# A nanobody against the helical face of a CdiI immunity protein

A glutamine on one of the target's helices sits within reach of the binder's framework, CDR2 and CDR3, with arginines on either side of it. The target is a CdiI immunity protein domain-containing protein from Mycobacteriaceae, and the binder is a 112-residue nanobody. All structures and outcomes here come from computer prediction, not experiment.

Target sequence: MSDCPVPYDVEQFFGAYFHQDWPFEADDWQGIVDQYSGSATRTPRQLQTLATHIDELRGSCPDSELPTAMMDMGGFYDPRPEMTYTEWLGHVAERLRHHAATSDDSGASRTL

Starting nanobody: EVQLVESGGGLVQAGGSLRLSCVASGIDVDEDVLAWYRQPPGNERDWVATIIDELITYADSVKGRFTVSRDNAKNTLYLQMNSLEPEDTATYYCWDTDNAIWGQGTLVTVSS

Computed backbone of the complex, before any changes:
């Protein structure tokens, strides 16, 4: 019943990284986001784009439909009752954007 | 060569407004994924807003107070900041994710 449009990169991210066995990969959801962002194949543009698409999803899709959308993507993380899905998705996007901005592009760190 | 030059920062009283400009060269502001970040004193850079084509997303802390726009003829990205609070005090940076280029930053100080 969910009419939430889900961009391909969002679907791939949640399906691949928050799959049913994700607790074997990290202690918490932050660890999963950090693994994705730390992969040698991720660029700042990819992180920023994924974060933007997550923000659009949580802004256009009612929170009541997000559990179904998450399941349809193959994601197995449930932030409740500590957070709503809308709140959690905002934190995921924020963390992705933090990684995008801290990839050592300030100049001093690039010498290493 | 790609360059981003921010301007428009300054000292303003709480409740006031400022408009920041980011003049770009070497890219077109309507083609690249551009963002505003800010670095509060003694803290890491925090994401403020991103523009991808027609999509503009904002950090929750600035929604309803900050507005991103651009003028393609002037190749300039803007950040209109209203209802400023002391917590908005930071150096504001324009970021081009496609080229991994930061501007030099412009300081905004909001006094209570």
């Amino acid at each position: 019943m969910s009419d939430c449009p889900v961009p391909y990169d969002v679907e791939q991210f949640f399906g691949a990284y928050f799959h049913q066995d994700w607790p074997f990969e990290a202690d918490d959801w932050q660890g999963i986001v950090d693994q994705y962002s730390g992969s040698a194949t991720r660029t700042p543009r990819q992180l920023q784009t994924l974060a933007t698409h997550i923000d659009e999803l949580r802004g256009s899709c009612p929170d009541s439909e997000l559990p179904t959308a998450m399941m349809d993507m193959g994601g197995f993380y449930d932030p409740r009752p500590e957070m709503t899905y809308t709140e959690w998705l905002g934190h995921v996007a924020e963390r992705l954007r933090h990684h995008a901005a801290t990839s050592d592009d300030s100049g001093a760190s690039r010498t290493l | 060569e790609v360059q981003l030059v921010e301007s428009g920062g300054g000292l303003v009283q709480a409740g006031g407004s400022l408009r920041l400009s980011c003049v770009a060269s070497g890219i077109d502001v309507d083609e690249d994924v551009l963002a505003w970040y800010r670095q509060p004193p003694g803290n890491e850079r925090d994401w403020v807003a991103t523009i991808i084509d027609e999509l503009i997303t904002y950090a929750d802390s600035v929604k309803g107070r900050f507005t991103v726009s651009r003028d393609n003829a002037k190749n300039t990205l803007y950040l209109q900041m209203n209802s400023l609070e002391p917590e908005d005090t930071a150096t504001y940076y324009c970021w081009d994710t496609d080229n991994a280029i930061w501007g030099q930053g412009t300081l905004v100080t909001v006094s209570s």

Numbering runs sequentially along each chain, not by an antibody scheme. The glutamine is the target's Gln48, and the arginines are its Arg45 and Arg97. Each candidate mutates the parent sequence, meaning the best nanobody so far, and is compared with it.

## The rim and centre of the site

The first candidate combines L55Y in CDR2 with W95I in CDR3. The binder's Leu55 rests against target Glu56, while its Trp95 only grazes target Pro44, Gln48 and Ala100. Computed binding is essentially unchanged, and the parent stays. The tyrosine reaches the target's His53 as well as Glu56, and the isoleucine makes no lasting contact. Either both mutations matter little or their effects cancel.

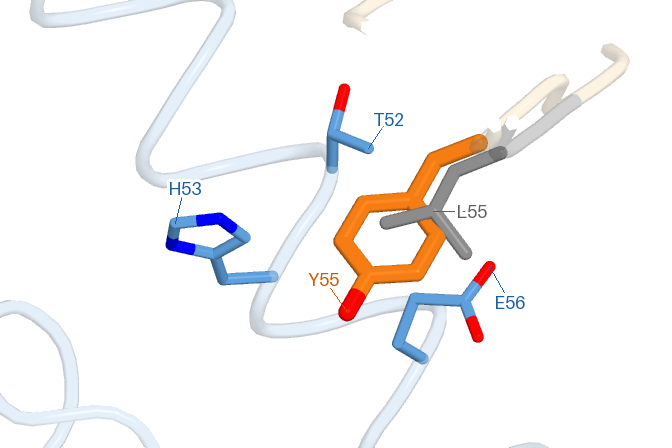
L55Y beside target Thr52, His53 and Glu56, with the old side chain gray, the new one orange and target residues blue. Dashes in these pictures mark polar contacts in a single prediction; the text follows the consensus of the predictions, so the two can differ.

D98Y replaces a CDR3 aspartate that lies against target Arg45 and forms a salt bridge with it. The candidate ranks lower, and no reliable pose emerges. Tyrosine can stack on an arginine but cannot balance its charge, which may explain the loss.

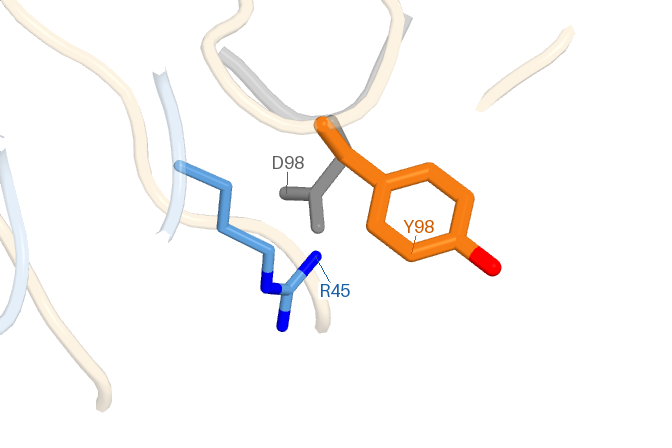
D98Y beside target Arg45.

In CDR2, T50F removes a threonine that hydrogen-bonds to target Gln48. Computed binding goes down, and the placement of the nanobody becomes uncertain. Phenylalanine has no hydroxyl to make that bond and probably needs more room than is available.

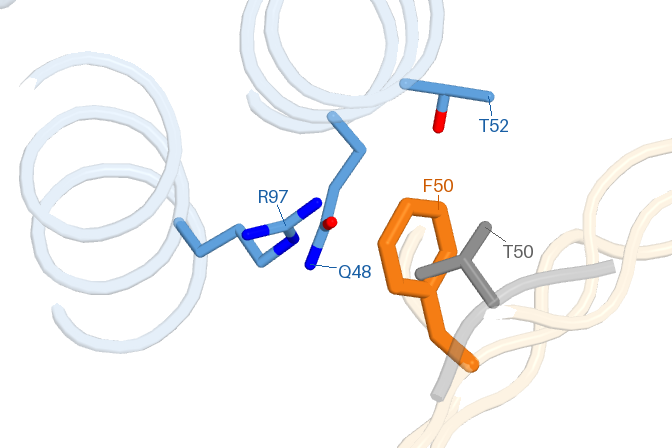
T50F with target Gln48, Thr52 and Arg97.

T50Q exchanges the same partner of Gln48 for a longer polar residue. It is a poorer predicted binder, again without a dependable pose. Glutamine can hydrogen-bond, so polarity alone seems insufficient. Both replacements outsize threonine, suggesting that this spot needs a short side chain.

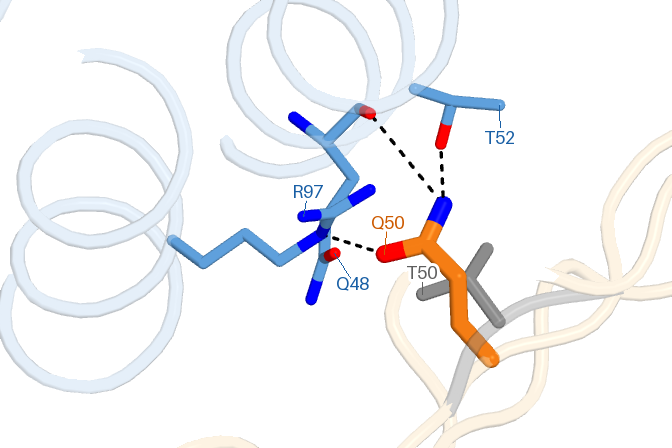
T50Q with target Gln48, Thr52 and Arg97.

## CDR2 and the neighbouring helices

L55N and T57K together alter the leucine on target Glu56 and a threonine that hydrogen-bonds to target Arg97. Computed binding falls sharply, and the complex cannot be placed with confidence. Lysine may be repelled by Arg97, and asparagine gives up nonpolar surface, but the two effects cannot be separated.

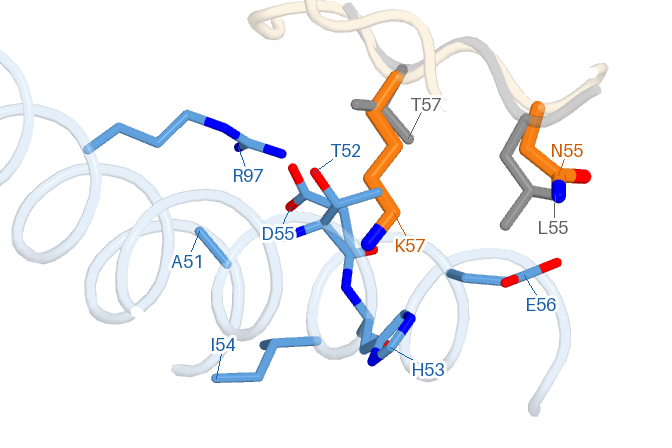
T57K and L55N overlaid on the parent's pose, with target residues Ala51 through Glu56 and Arg97.

A59R lengthens a CDR2 alanine that has no consistent contact with the target. This candidate ranks higher and becomes the parent sequence. The arginine forms a salt bridge with target Glu94, and the binder's Val33 gains contact with target Gln48. The likely benefit is a new charge pair made without sacrificing an existing interaction.

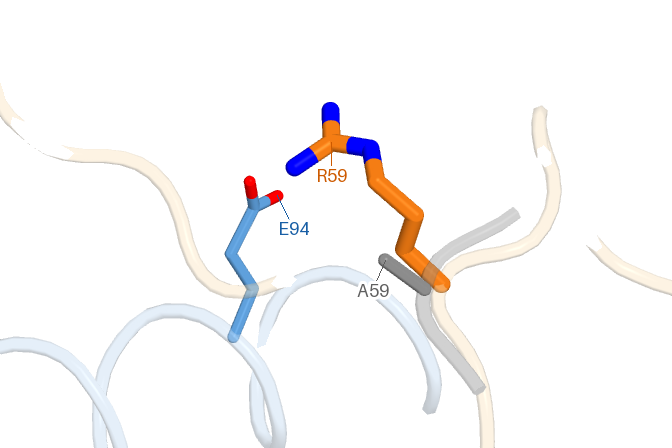
A59R beside target Glu94.

## The flanks at Glu56 and Arg45

L55F is paired with D98K. In this parent, Leu55 touches target Thr52 and Glu56, and Asp98 keeps its salt bridge to target Arg45. The result is a much poorer predicted binder with no trustworthy pose. Putting a positive lysine opposite Arg45 is the likelier cause, since an aromatic residue at 55 appears tolerated in the first candidate, though neither mutation is tested alone.

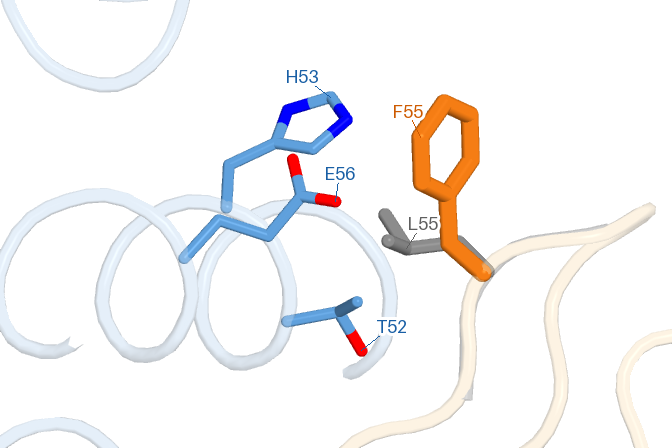
L55F overlaid on the parent's pose, with target Thr52, His53 and Glu56.

T97L changes a CDR3 threonine that now sits against target Pro44 and Gln48. Computed binding goes down. Leucine keeps only the Gln48 contact. The binder's Trp95 settles against target Pro44 and Ala100, while its Val33 loses target Gln48 and its Ile52 loses target Thr49. The larger side chain may be shifting the nanobody at its neighbours' expense.

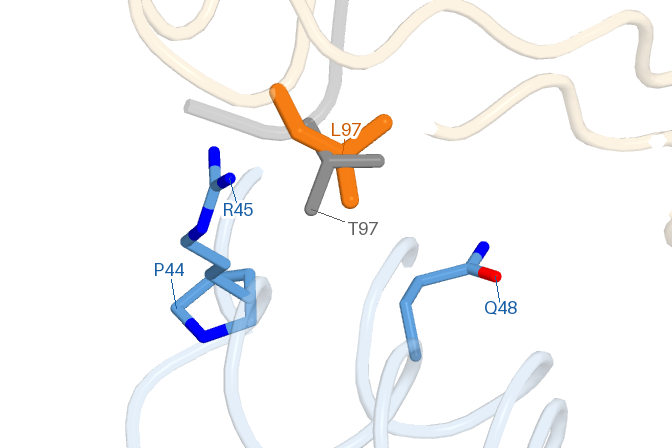
T97L with target Pro44, Arg45 and Gln48.

## CDR2 opposite the target's Arg97

T57R replaces the threonine that lies against target Thr52 and Asp55 and hydrogen-bonds to target Arg97. It ranks far lower, with no convincing pose. Although Asp55 offers a negative charge, a long positive side chain probably crowds this space and comes too close to Arg97.

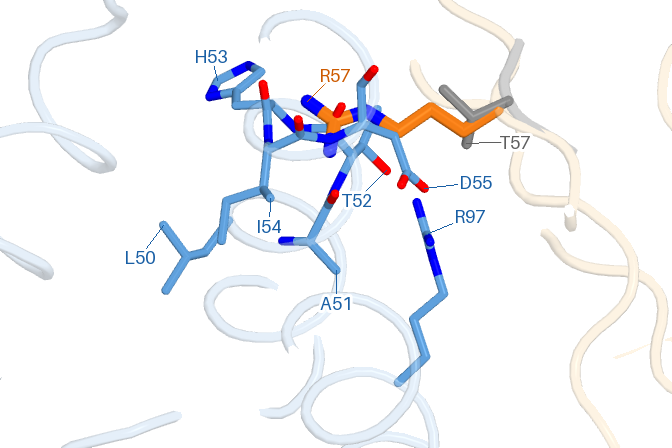
T57R overlaid on the parent's pose, with target residues Leu50 through Asp55 and Arg97.

T57A trims that same threonine, alongside D28T at a CDR1 aspartate with no stable target contact. Computed binding goes up, and both mutations pass into the parent sequence. Alanine only brushes the target's Thr52, Asp55 and Arg97, and the binder's Thr28 stays off the interface. Elsewhere, the binder's Thr97 gains a hydrogen bond to target Gln48. The old bond to Arg97 appears dispensable and a smaller residue may ease the fit, but the gain cannot be assigned to either mutation.

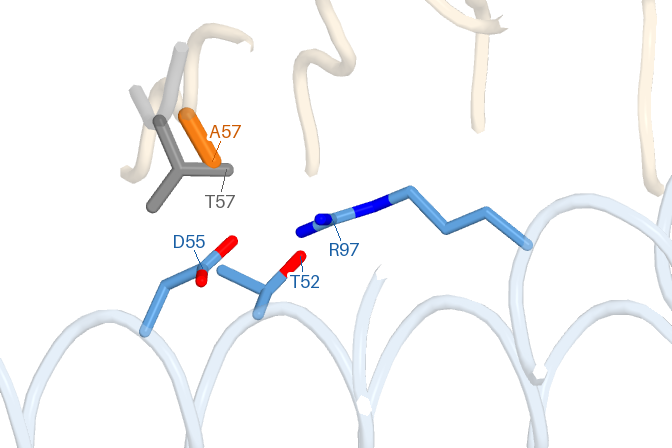
T57A with target Thr52, Asp55 and Arg97.

A57F and R59F put aromatic rings in place of that lightly touching alanine and the arginine paired with target Glu94. The candidate ranks far below its parent and has no well-defined pose. It gives up the charge needed for the salt bridge and adds bulk at 57, and either could be responsible.

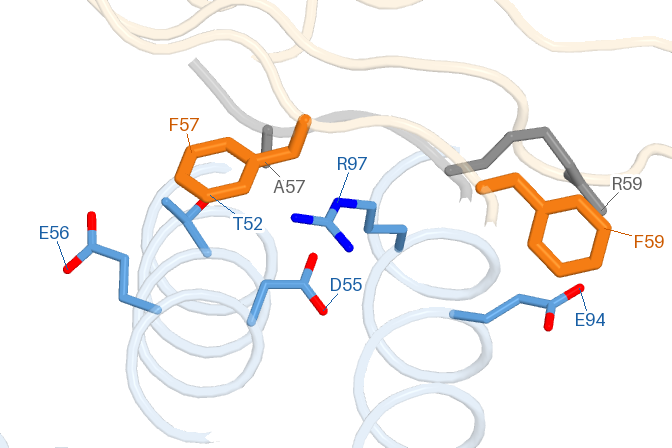
A57F and R59F with target Thr52, Asp55, Glu56, Glu94 and Arg97.

## The base of CDR3 and the adjacent CDR2 strand

W95Q replaces a tryptophan that, in this parent, leans on target Ala101. It is a better predicted binder and is carried forward. Glutamine makes only glancing contact with the target's Gln48, Ala100 and Ala101. The binder's Thr50 now packs against Gln48, while its Thr97 loses the hydrogen bond there. These contacts do not clearly explain the gain. A smaller polar residue may suit the surroundings of Gln48, as shrinking to isoleucine, together with L55Y, brings no improvement.

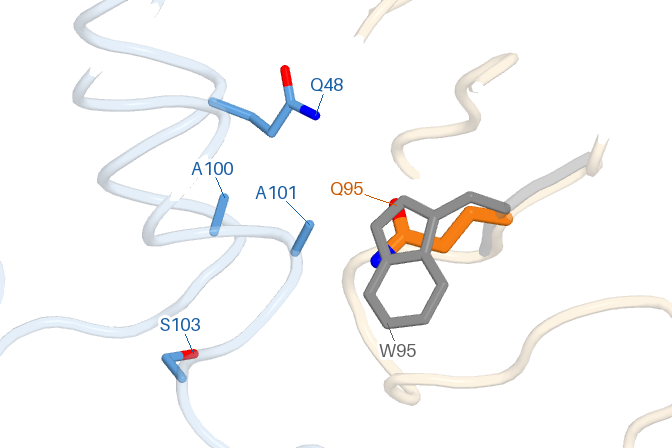
W95Q with target Gln48, Ala100, Ala101 and Ser103.

A57R enlarges the alanine that just reaches target Thr52, Asp55 and Arg97. Computed binding drops steeply, and the pose is unresolved. Arginine thus fares badly here in two different parents, consistent with limited space and a nearby positive charge.

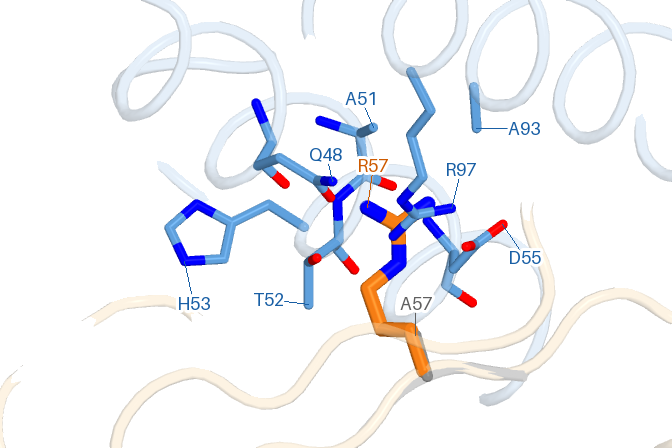
A57R overlaid on the parent's pose, with target Gln48, Ala51, Thr52, His53, Asp55, Ala93 and Arg97.

## CDR3 opposite the target's Arg45

D98E adds one methylene to the aspartate paired with target Arg45. The candidate ranks far lower. Glutamate keeps both the packing and the salt bridge, and the only new feature is the binder's Lys63 approaching the like-charged target Arg58. The contacts hardly account for so large a loss, but they suggest that aspartate's length matters as well as its charge.

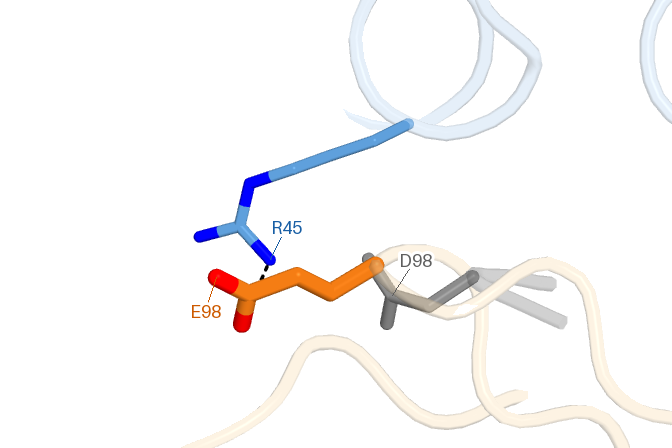
D98E beside target Arg45.

L55M and D98I change the leucine on target Thr52 and Glu56 and the aspartate on target Arg45. Computed binding goes down a long way. Methionine trades Glu56 for the target's His53, isoleucine touches Arg45 without a salt bridge, and the binder's Val33 loses target Gln48. Losing aspartate is a plausible cause, though methionine may contribute.

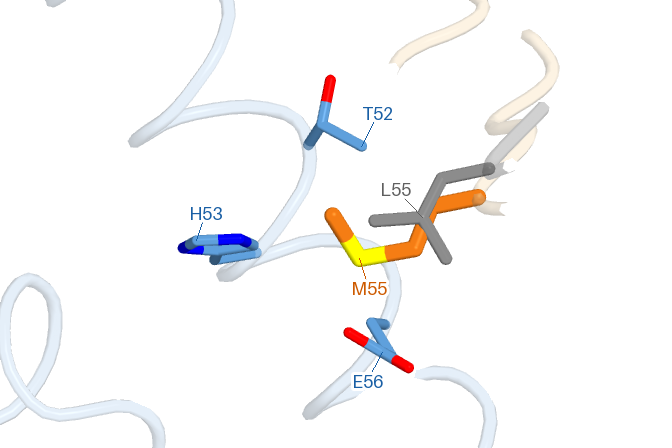
L55M with target Thr52, His53 and Glu56.

D98Y is tried in the current parent, where Asp98 still pairs with target Arg45. It is a much poorer predicted binder. Tyrosine lies against Arg45, the binder's Gln95 hydrogen-bonds to the backbone of target Ala100, and its Thr97 makes a backbone-to-backbone bond with Arg45. These additions apparently cannot offset losing the salt bridge, the binder's Val33 contact with target Gln48 and its Leu55 contact with target Thr52.

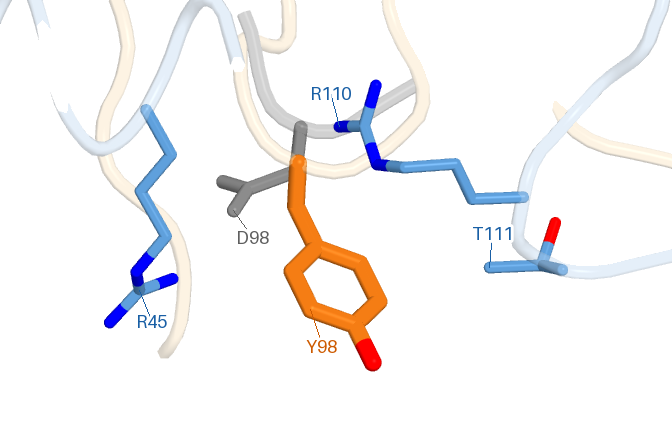
D98Y with target Arg45, Arg110 and Thr111.

## What the target wants

The best design carries D28T, T57A, A59R and W95Q. It ranks far above the starting nanobody, and its predicted interface is moderately confident.

Final nanobody: EVQLVESGGGLVQAGGSLRLSCVASGITVDEDVLAWYRQPPGNERDWVATIIDELIAYRDSVKGRFTVSRDNAKNTLYLQMNSLEPEDTATYYCQDTDNAIWGQGTLVTVSS

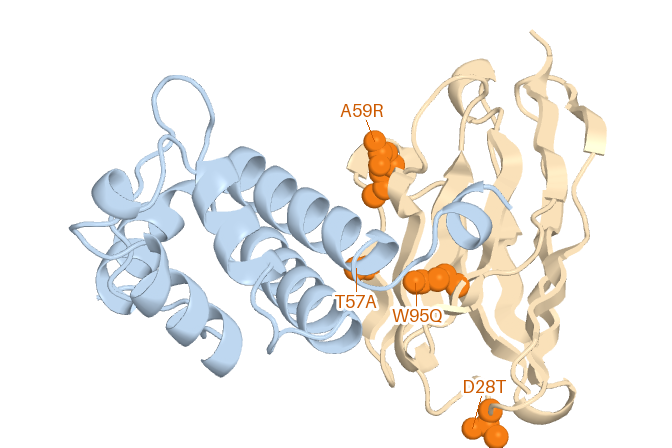
The final complex, with the target pale blue, the binder pale orange and side chains that differ from the start as orange spheres.

The predictions favor short side chains around the target's Gln48. The binder's Thr50 hydrogen-bonds to it, its Val33 and Thr97 pack against it, and glutamine is preferred to tryptophan at nearby position 95. They also favor specific charge pairs: binder Asp98 for target Arg45 and binder Arg59 for target Glu94.

Several contacts persist without being tested by mutation. In the framework, Tyr37 hydrogen-bonds to target Gln48 and the backbone of target Arg97, Trp47 lies against that arginine, Trp102 touches target Ala101, and Asp60 pairs with target Arg58. In CDR2, Ile52 covers target Thr49 and Thr52.

Binder position 55 seems to accept leucine or tyrosine, although it is only varied alongside other mutations. Position 57 does best small and uncharged. The changes to avoid, on these predictions, are bulk or positive charge at 57, larger residues at 50 and 97, and replacing Asp98, even with glutamate.